The target is the Plasmid stabilization system protein from Streptosporangiales, possibly a single domain of it, and the binder is a nanobody; residues are numbered sequentially along each chain.

Target sequence: MKRRLLLDPAVRELLREAAPGLRTMIADTLLDLAEEPEPLAARPYGGIPDAFEIRAETFRLVYTRGAEHVSVWILQIDT
Starting nanobody: QVQLVESGGGLVQAGGSLRLSCAASGFTDSIREMGWYRQAPGKEREFVAAIMARSDTTYYADSVKGRFTISRDNAKNTVYLQMNSLKPEDTAVYYCAVKPGRKQPGEGSSVYWGQGTQVTVSS

Predicted starting complex, target first:
Amino acid sequence: MKRRLLLDPAVRELLREAAPGLRTMIADTLLDLAEEPEPLAARPYGGIPDAFEIRAETFRLVYTRGAEHVSVWILQIDT
Amino acid sequence: QVQLVESGGGLVQAGGSLRLSCAASGFTDSIREMGWYRQAPGKEREFVAAIMARSDTTYYADSVKGRFTISRDNAKNTVYLQMNSLKPEDTAVYYCAVKPGRKQPGEGSSVYWGQGTQVTVSS
């Protein structure tokens, strides 16, 4: 059973404002994280248990893995 | 009988190029993610690059960005690593890594490892 996504309000706003192609790529990445929160590219974040960073070419995500949720704290879009 | 077969390693001069391949077979579930790690003597295994099957999103370690390109061939379940502008620091055994789709809900997926292919970059 995949986890539910919890997006910080700032993350939700950035996603809404992103260019359509980038928004789709980020959304697909978030869906992948809901199914498997620790992909090969995930790195520990800030020494916080169950917090991870994933850094793609055009965006960066910081999130936490919970039992039933993936909570997305940061979305940074690089231009 | 899952198999990961790496190929393409070898000896090359600094500034040169190599292309690694990893052919995956024997998976009954779809593959979620494919990637590459490397391990130099006396060092821990480190992440190099990964590609996600759903989105084709690619990820790179900072040390290889702009020089290495990961890609895959969906028809053959094969992942490639094009390595350009090679440096002596890239010398390592390169391992293919595969994360399959889940076999059971809620259980973390296993990572399957290849046997490795040696890359040696001479100065």
């Amino acid at each position: 059973m995949k986890r539910r996504l919890l997006l910080d309000p700032a993350v939700r706003e950035l996603l809404r404002e992103a260019a359509p192609g980038l928004r789709t790529m980020i959304a697909d990445t978030l869906l992948d994280l809901a199914e498997e929160p620790e992909p090969l590219a995930a790195r520990p974040y800030g020494g916080i248990p169950d917090a991870f960073e994933i850094r793609a070419e055009t965006f960066r995500l910081v999130y936490t893995r919970g039992a039933e949720h993936v909570s997305v704290w940061i979305l940074q879009i690089d231009t | 009988q899952v198999q990961l077969v790496e190929s393409g390693g070898g000896l090359v001069q600094a500034g040169g190029s190599l292309r690694l391949s990893c052919a995956a077979s024997g998976f009954t579930d779809s593959i979620r993610e494919m990637g590459w790690y490397r391990q130099a003597p006396g060092k821990e295994r480190e992440f190099v690059a990964a590609i996600m099957a759903r989105s084709d999103t690619t990820y790179y370690a900072d040390s290889v960005k702009g020089r290495f390109t990961i890609s895959r061939d969906n028809a053959k379940n094969t992942v490639y690593l094009q390595m350009n502008s090679l440096k002596p620091e890239d010398t390592a055994v390169y391992y293919c890594a595969v994360k399959p789709g889940r076999k059971q809900p809620g259980e973390g997926s296993s990572v399957y490892w290849g046997q490795g292919t040696q890359v040696t970059v001479s100065s």

Structures and binding changes alike were computed, and no measurement has confirmed the direction of any of them.

The first mutant carried three mutations, M34V, A50Y and G106S, on the starting design. Met34, in CDR1, grazed the target's Leu40. Ala50, at the start of CDR2, sat directly against that same leucine, and Gly106, in CDR3, had no steady contact with the target. Note on M34V, A50Y and G106S together: predicted binding went down, by a large margin, and the starting design remained the running best. The model could not place this mutant reliably on the target, so there are no new contacts to read. Tyrosine is far bulkier than alanine and may have crowded Leu40, but the three mutations were not separated.

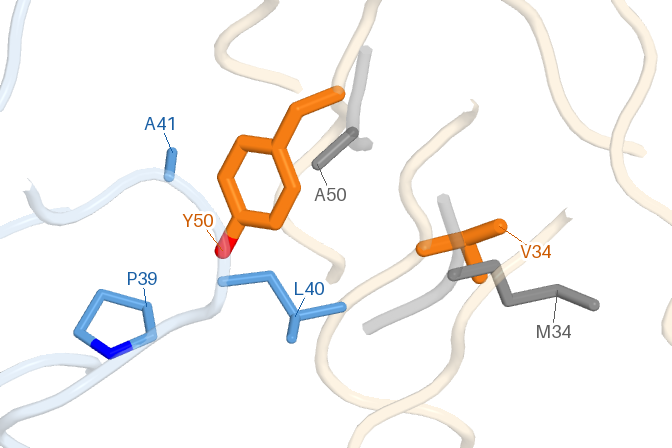
Close-up of A50Y and M34V, with the old side chains in gray, the new ones in orange and the target's Pro39, Leu40 and Ala41 in blue. These views use one predicted model apiece and draw its polar contacts as dashes; the text counts only contacts that most of the models share.

The next mutant changed one residue, G35D. Gly35 lies in CDR1, where it made only slight contact with the target's Leu40. Relative to the running best, G35D probably bound far worse, and it was dropped. Again the model gave no trustworthy placement. The likely reason is that aspartate brought both bulk and a negative charge to a spot beside a greasy leucine, where glycine had offered neither.

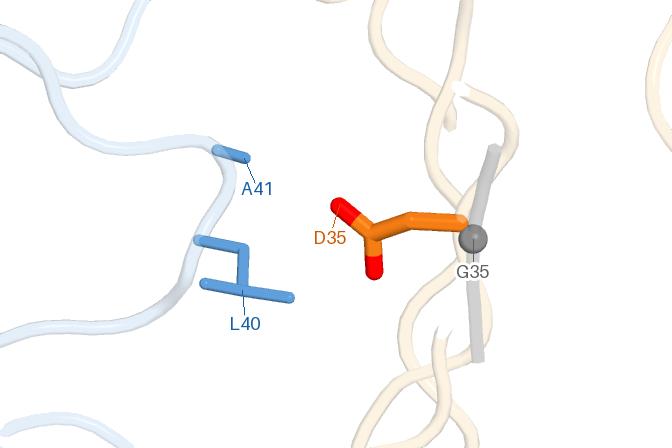
Close-up of G35D beside the target's Leu40 and Ala41.

R54N came next, also alone. Arg54, in CDR2, lay against the target's Asp28 and Asp32 and formed salt bridges with Asp32 and Glu35. Here's what R54N did to this binder: it lowered the predicted affinity, a plain loss though not an extreme one, and Arg54 was kept. Asn54 did no more than brush Asp32. Asparagine is shorter and carries no charge, so it probably could not replace what a positive side chain gave among these acids.

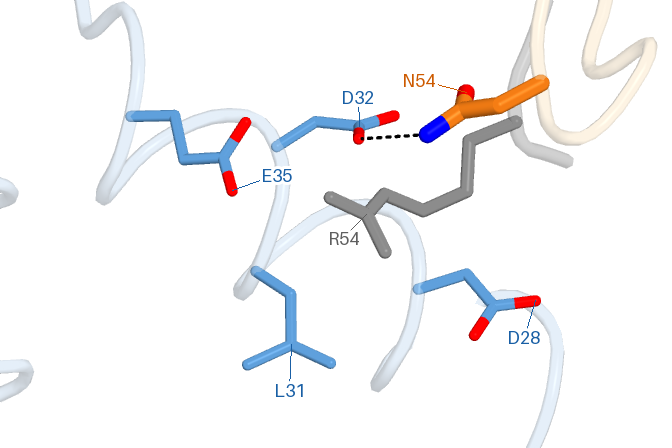
Close-up of R54N among the target's Asp28, Leu31, Asp32 and Glu35.

Three mutations were then combined: R32Q, T58S and S109Q. Arg32, in CDR1, rested on the target's Glu35 and Glu36 and had a salt bridge with Glu35. Thr58, in CDR2, skimmed Ala56 and Glu57, and Ser109, in CDR3, skimmed Glu36. Predicted affinity for this triple mutant went down, clearly but not drastically, and none of the three was carried forward. Gln32 still lay against Glu36 but had lost the salt bridge. Ser58 touched the target as lightly as threonine had, and Gln109 had no steady contact. Elsewhere, the binder's unchanged Ser55 settled against Asp28. The lost charge pair is the most visible change, but the contacts do not show which mutation was responsible.

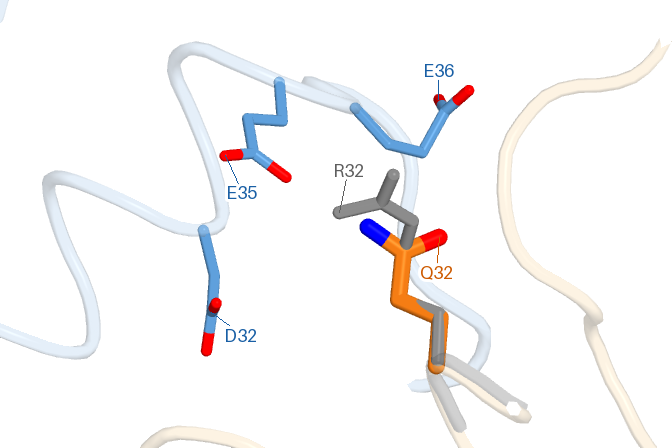
Close-up of R32Q near the target's Asp32, Glu35 and Glu36.

M52S was tested alone. Met52, in CDR2, packed against the target's Asp32. In the M52S mutant, predicted recognition of the target was better, by a plain margin, and the mutation was carried forward into a new running best. Ser52 formed a hydrogen bond with Asp32. A small polar side chain probably suits an acidic partner better than methionine's long, greasy one.

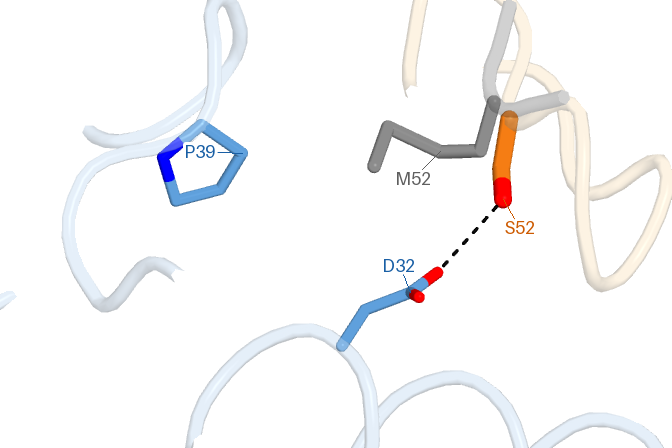
Close-up of M52S near the target's Asp32 and Pro39.

On that background came E33D, T57I and P100L. Glu33, in CDR1, packed on the target's Pro39 and Leu40, and its side chain hydrogen-bonded to the backbone of Leu40. Thr57, in CDR2, lay against Met25 and Phe59 of the target, while Pro100, in CDR3, had no steady contact. Relative to the running best, this triple mutant was predicted to strengthen the association with the target, again plainly, and all three mutations were kept.

Asp33 preserved every contact Glu33 had made. Ile57 stayed on Met25 but left Phe59, and Leu100 still touched nothing steadily. Around them, Arg54 packed on the target's Leu31 and gained a hydrogen bond from its own backbone to Asp32, and Ser55 hydrogen-bonded to Asp28. In exchange, Arg32 came off Glu36, Ala50 came off Leu40, and Ser52 lost its hydrogen bond to Asp32. Greasy isoleucine beside Met25 is a plausible source of the gain, but the three mutations were not tested apart.

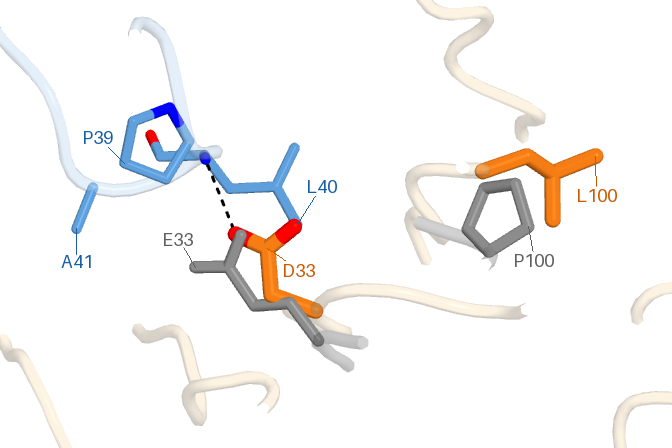
Close-up of E33D and P100L with the target's Pro39, Leu40 and Ala41.

Y59S changed the broadest contact in CDR2. Tyr59 covered the target's Ala41, Ile54, Arg55 and Ala56. Note on Y59S: predicted binding went down, and by a lot, so tyrosine stayed. Ser59 kept only a hydrogen bond to the backbone of Arg55. The binder's Ala50 moved onto Leu40 and Ala41, but Phe47 lost Leu40, Arg54 lost both Leu31 and its backbone hydrogen bond to Asp32, and the binder's Asp56 came near the target's Asp28, two like charges together. With a single mutation the inference is fairly direct: serine is too small to replace the surface that the large aromatic ring had covered.

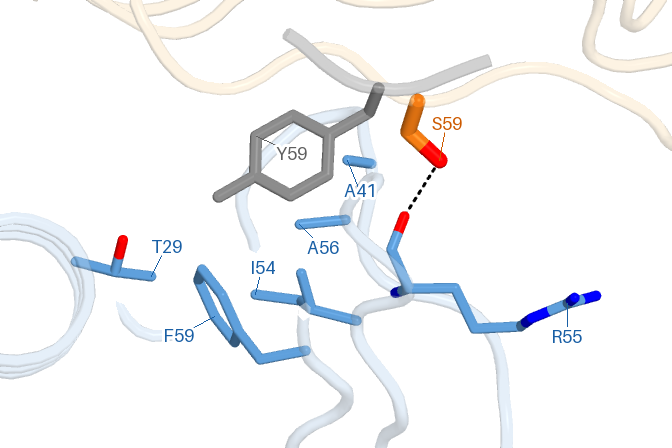
Close-up of Y59S with the target's Thr29, Ala41, Ile54, Arg55, Ala56 and Phe59.

R32A then tested Arg32 alone. In the running best, this CDR1 arginine formed salt bridges with the target's Asp32 and Glu35 and packed on Glu35. Relative to the running best, R32A probably bound about the same, and it was not adopted at this point. Ala32 rested on Glu36. Ser52 regained its hydrogen bond to Asp32, and Arg54 formed a salt bridge with Asp28 and a side-chain hydrogen bond to that residue's backbone, while giving up its packing on Asp28 and Asp32 and its own backbone hydrogen bond to Asp32. Arg54's new charge pairing may have made up for the charge lost at position 32.

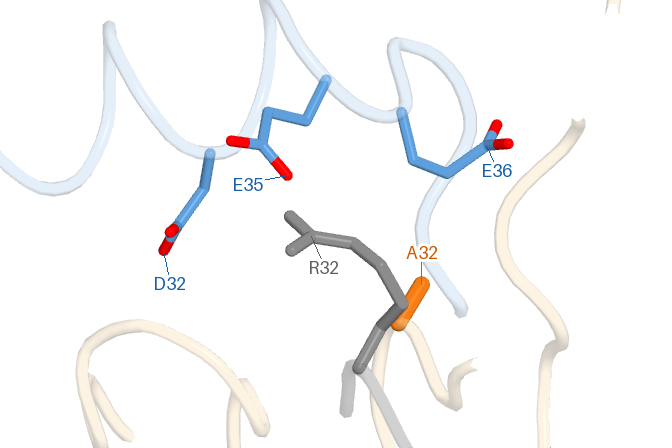
Close-up of R32A near the target's Asp32, Glu35 and Glu36.

R32A returned in the next mutant, joined by D56G and V111T. Arg32 had the contacts just described. Asp56, in CDR2, had no steady contact with the target, and Val111, in CDR3, packed on Leu40. Here's what the combination did to this binder: it raised the predicted affinity, plainly, and all three mutations became part of the running best.

Ala32 again sat on Glu36, Gly56 touched nothing steadily, and Thr111 only grazed Leu40. Tyr37 and Ala50 now packed on Leu40, and Ser52 hydrogen-bonded to Asp32. Phe47 lost its contact with the target's Arg43, and Arg54 lost its packing on Asp28 and its backbone hydrogen bond to Asp32. Since R32A alone had changed little, the gain probably depended on D56G, V111T or the combination. Removing a negative charge at position 56, not far from the target's acids, is one possible explanation, but the contacts do not settle it.

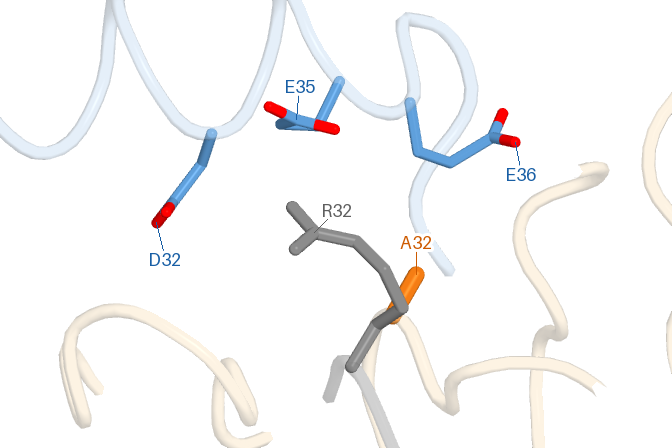
Close-up of R32A, here combined with D56G and V111T, near the target's Asp32, Glu35 and Glu36.

I57N, A97F and K103M followed as a group. Ile57 now packed on the target's Met25, Asp28 and Thr29. Ala97, in CDR3, sat on Leu40, and Lys103, also in CDR3, lightly touched Met1. Predicted affinity for this mutant went down sharply, and nothing was kept. The model found no dependable placement. Polar asparagine may have been a poor partner for Met25, and bulky phenylalanine may have crowded Leu40, but the group cannot be untangled.

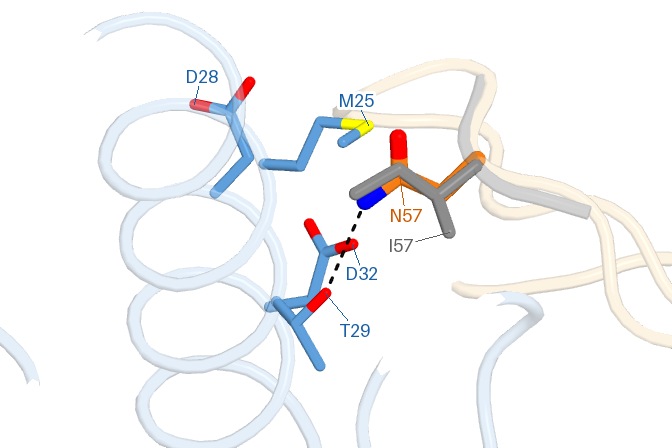
Close-up of I57N with the target's Met25, Asp28, Thr29 and Asp32.

Another group put G35S, I57E and K103D together. Gly35 still grazed Leu40, Ile57 packed on Met25, Asp28 and Thr29, and Lys103 brushed Met1. In this mutant, predicted recognition of the target was far poorer, and the running best was unchanged. Once more the pose was too uncertain to interpret. Glutamate at 57 would place a negative charge near Asp28, a likely penalty, though its share of the loss is unknown.

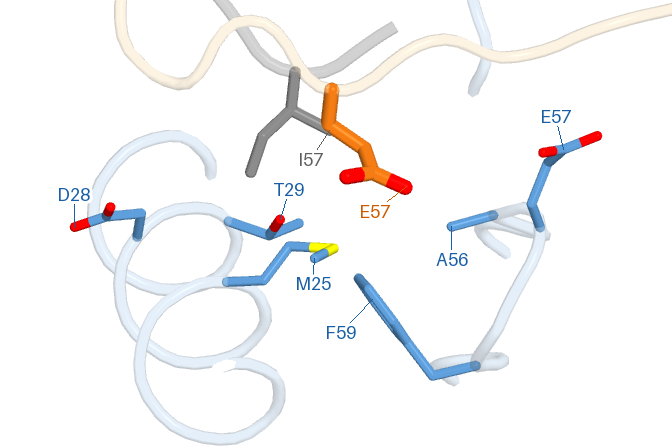
Close-up of I57E with the target's Met25, Asp28, Thr29, Ala56, Glu57 and Phe59.

G101S was a single mutation in CDR3, where Gly101 made slight contact with the target's Glu36. Relative to the running best, G101S was predicted to leave the association with the target essentially unaltered, and glycine was retained. Ser101 skimmed both Glu35 and Glu36. The contact was marginal before and after, which fits the small effect.

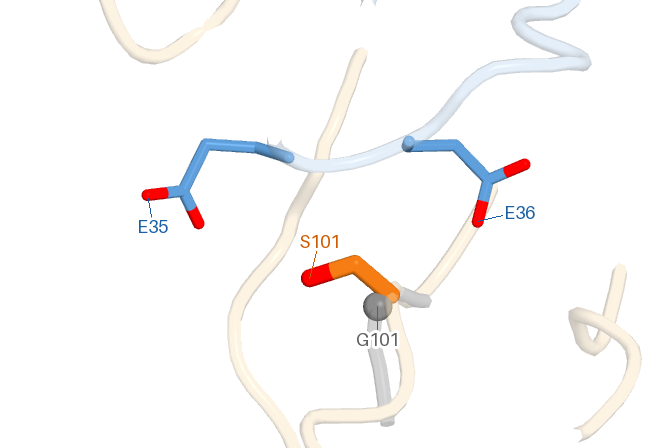
Close-up of G101S near the target's Glu35 and Glu36.

Y59L, K99H and P105F were made together. Tyr59 held its place over Ala41, Ile54, Arg55 and Ala56. Lys99, in CDR3, packed on Glu36, Pro39 and Leu40, and its side chain hydrogen-bonded to the backbone of Glu38. Pro105, also in CDR3, just reached Met1. Note on Y59L, K99H and P105F together: predicted binding went down heavily, and all three were discarded. No reliable pose emerged. Leucine is greasy but lacks tyrosine's aromatic ring, so it may have covered this patch less well; the changes at 99 and 105 could also have contributed.

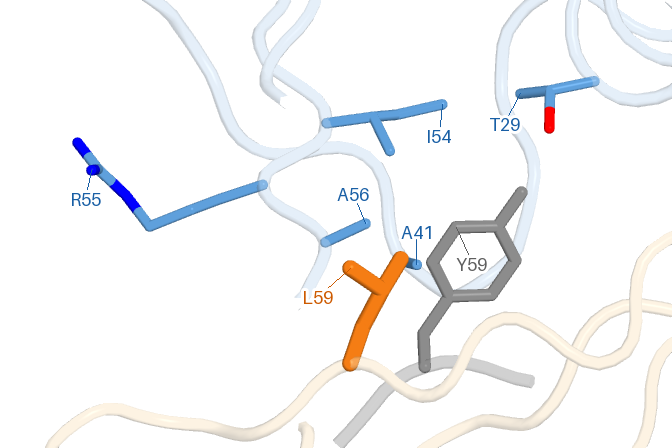
Close-up of Y59L with the target's Thr29, Ala41, Ile54, Arg55 and Ala56.

The next mutant combined G35D, S55N and Y59R. Gly35 grazed Leu40, Ser55 packed on Asp28 and hydrogen-bonded to Asp32, and Tyr59 covered its usual four residues. Relative to the running best, the combination probably bound far worse, and it was dropped. The model could not settle on a placement. G35D had already been predicted to be very harmful by itself, so it alone could account for the loss, and the effects of S55N and Y59R remain unresolved.

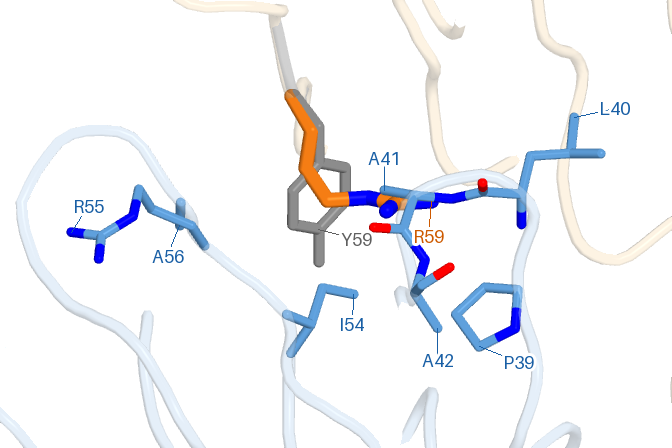
Close-up of Y59R, laid onto the earlier design's pose, with the target's Pro39, Leu40, Ala41, Ala42, Ile54, Arg55 and Ala56.

D33E, R54E and K103R came next. Asp33 packed on Pro39 and Leu40 and hydrogen-bonded to the backbone of Leu40. Arg54 had salt bridges with Asp28 and Asp32, a hydrogen bond to the backbone of Asp28, and packing on Leu31. Lys103 grazed Met1. Here's what the three did to this binder: they lowered the predicted affinity by a large margin, and none was carried forward. Glu33 reproduced the contacts of Asp33, whereas Glu54 faced Asp32 with a like charge and Arg103 had no steady contact. Ala32 also came off Glu36, and both Ser55 and Ile57 came off Asp28. The charge reversal at 54 is the likeliest cause, though it was not isolated.

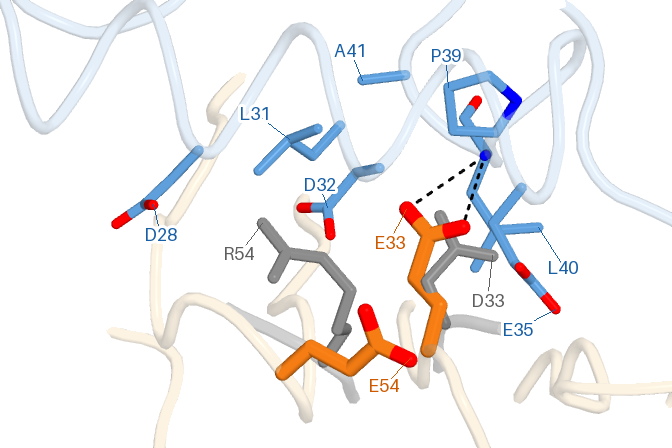
Close-up of D33E and R54E with the target's Asp28, Leu31, Asp32, Glu35, Pro39, Leu40 and Ala41.

S52Y, R54W and S109R were then tried together. Ser52 hydrogen-bonded to Asp32, Arg54 held the contacts just listed, and Ser109 hydrogen-bonded to Glu36. Predicted affinity for this mutant went down, again by a wide margin, and the running best stood. Tyr52 packed on Asp32 without the hydrogen bond, and Trp54 had no steady contact. Arg109 did form a salt bridge with Glu36, but Ala32 lost Glu36 and Ile57 lost Thr29. Tryptophan has no positive charge to offer the acids around position 54, which probably outweighed the new pairing at 109.

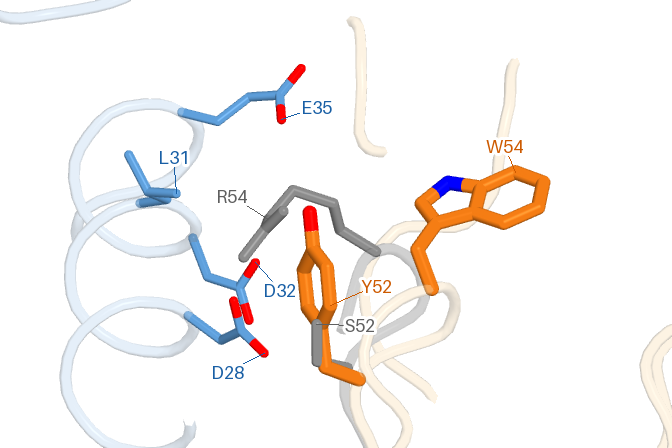
Close-up of R54W and S52Y with the target's Asp28, Leu31, Asp32 and Glu35.

K103M, seen earlier within a group, was tested alone. Lys103 had only brushed the target's Met1. In the K103M mutant, predicted recognition of the target was intact, with no clear change, and lysine was kept. Met103 formed a backbone-to-backbone hydrogen bond with Met1. Such a bond does not rely on the side chain, and the lysine had been doing little there, which fits the flat result.

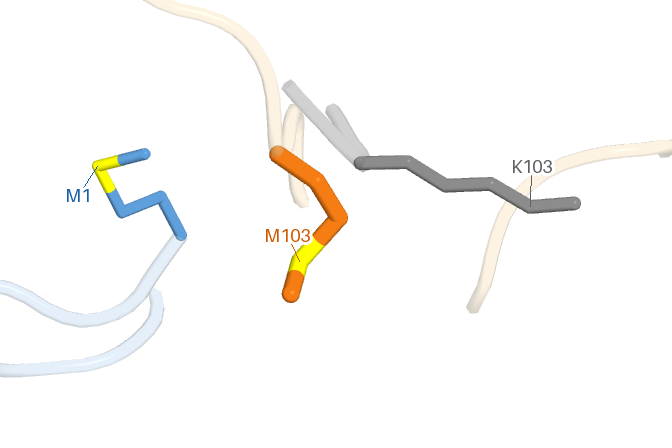
Close-up of K103M beside the target's Met1.

The overall best was therefore the running best reached with R32A, D56G and V111T, which also carries M52S, E33D, T57I and P100L. It was predicted to bind far better than the starting design, through an interface modelled with confidence.

Final nanobody: QVQLVESGGGLVQAGGSLRLSCAASGFTDSIADMGWYRQAPGKEREFVAAISARSGITYYADSVKGRFTISRDNAKNTVYLQMNSLKPEDTAVYYCAVKLGRKQPGEGSSTYWGQGTQVTVSS

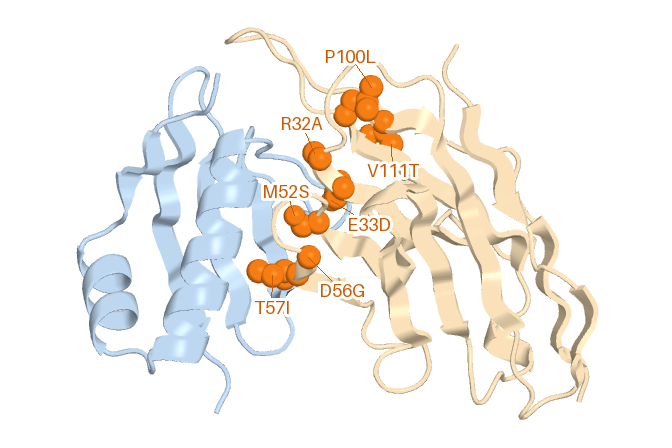
The whole final complex, with the target in pale blue, the nanobody in pale orange and the side chains that differ from the start as orange spheres.

For whoever works on this target next, the predictions favor a binder that pairs a positive charge with an acidic patch and fits closely around Leu40. The patch is the target's Asp28, Asp32, Glu35 and Glu36. Arg54 is its main partner: asparagine alone cost predicted affinity, and glutamate and tryptophan both appeared in groups that fell much further. Small polar side chains help nearby. Ser52 was predicted to be better than methionine there, and Ser55 and Ser109 also hydrogen-bond to these acids. Position 32 is more forgiving, since alanine alone matched arginine.

Tyr59 should stay. Serine alone was very costly, and leucine and arginine appeared only in groups that failed badly. Ile57 sits well beside Met25; it arrived in an improving group, and asparagine and glutamate there came with large losses, though never alone.

Around Leu40, the predictions favor small residues at 35, 50 and 97. Aspartate at 35 was very harmful alone, while the evidence against bulk at 50 and 97 comes only from groups. An acid at 33 keeps the hydrogen bond to the Leu40 backbone, and whether aspartate really beats glutamate is unresolved. Lys99 bridges Glu36, Pro39, Leu40 and the Glu38 backbone and is best left alone, although its only replacement, histidine, was never isolated. Gly56 and Thr111 came with a gain whose source is unclear. Positions 101 and 103 tolerated the single changes tried and offer little leverage. What to avoid above all is negative charge facing the acidic patch, the loss of Tyr59's broad cover, and charge or bulk forced in beside Leu40.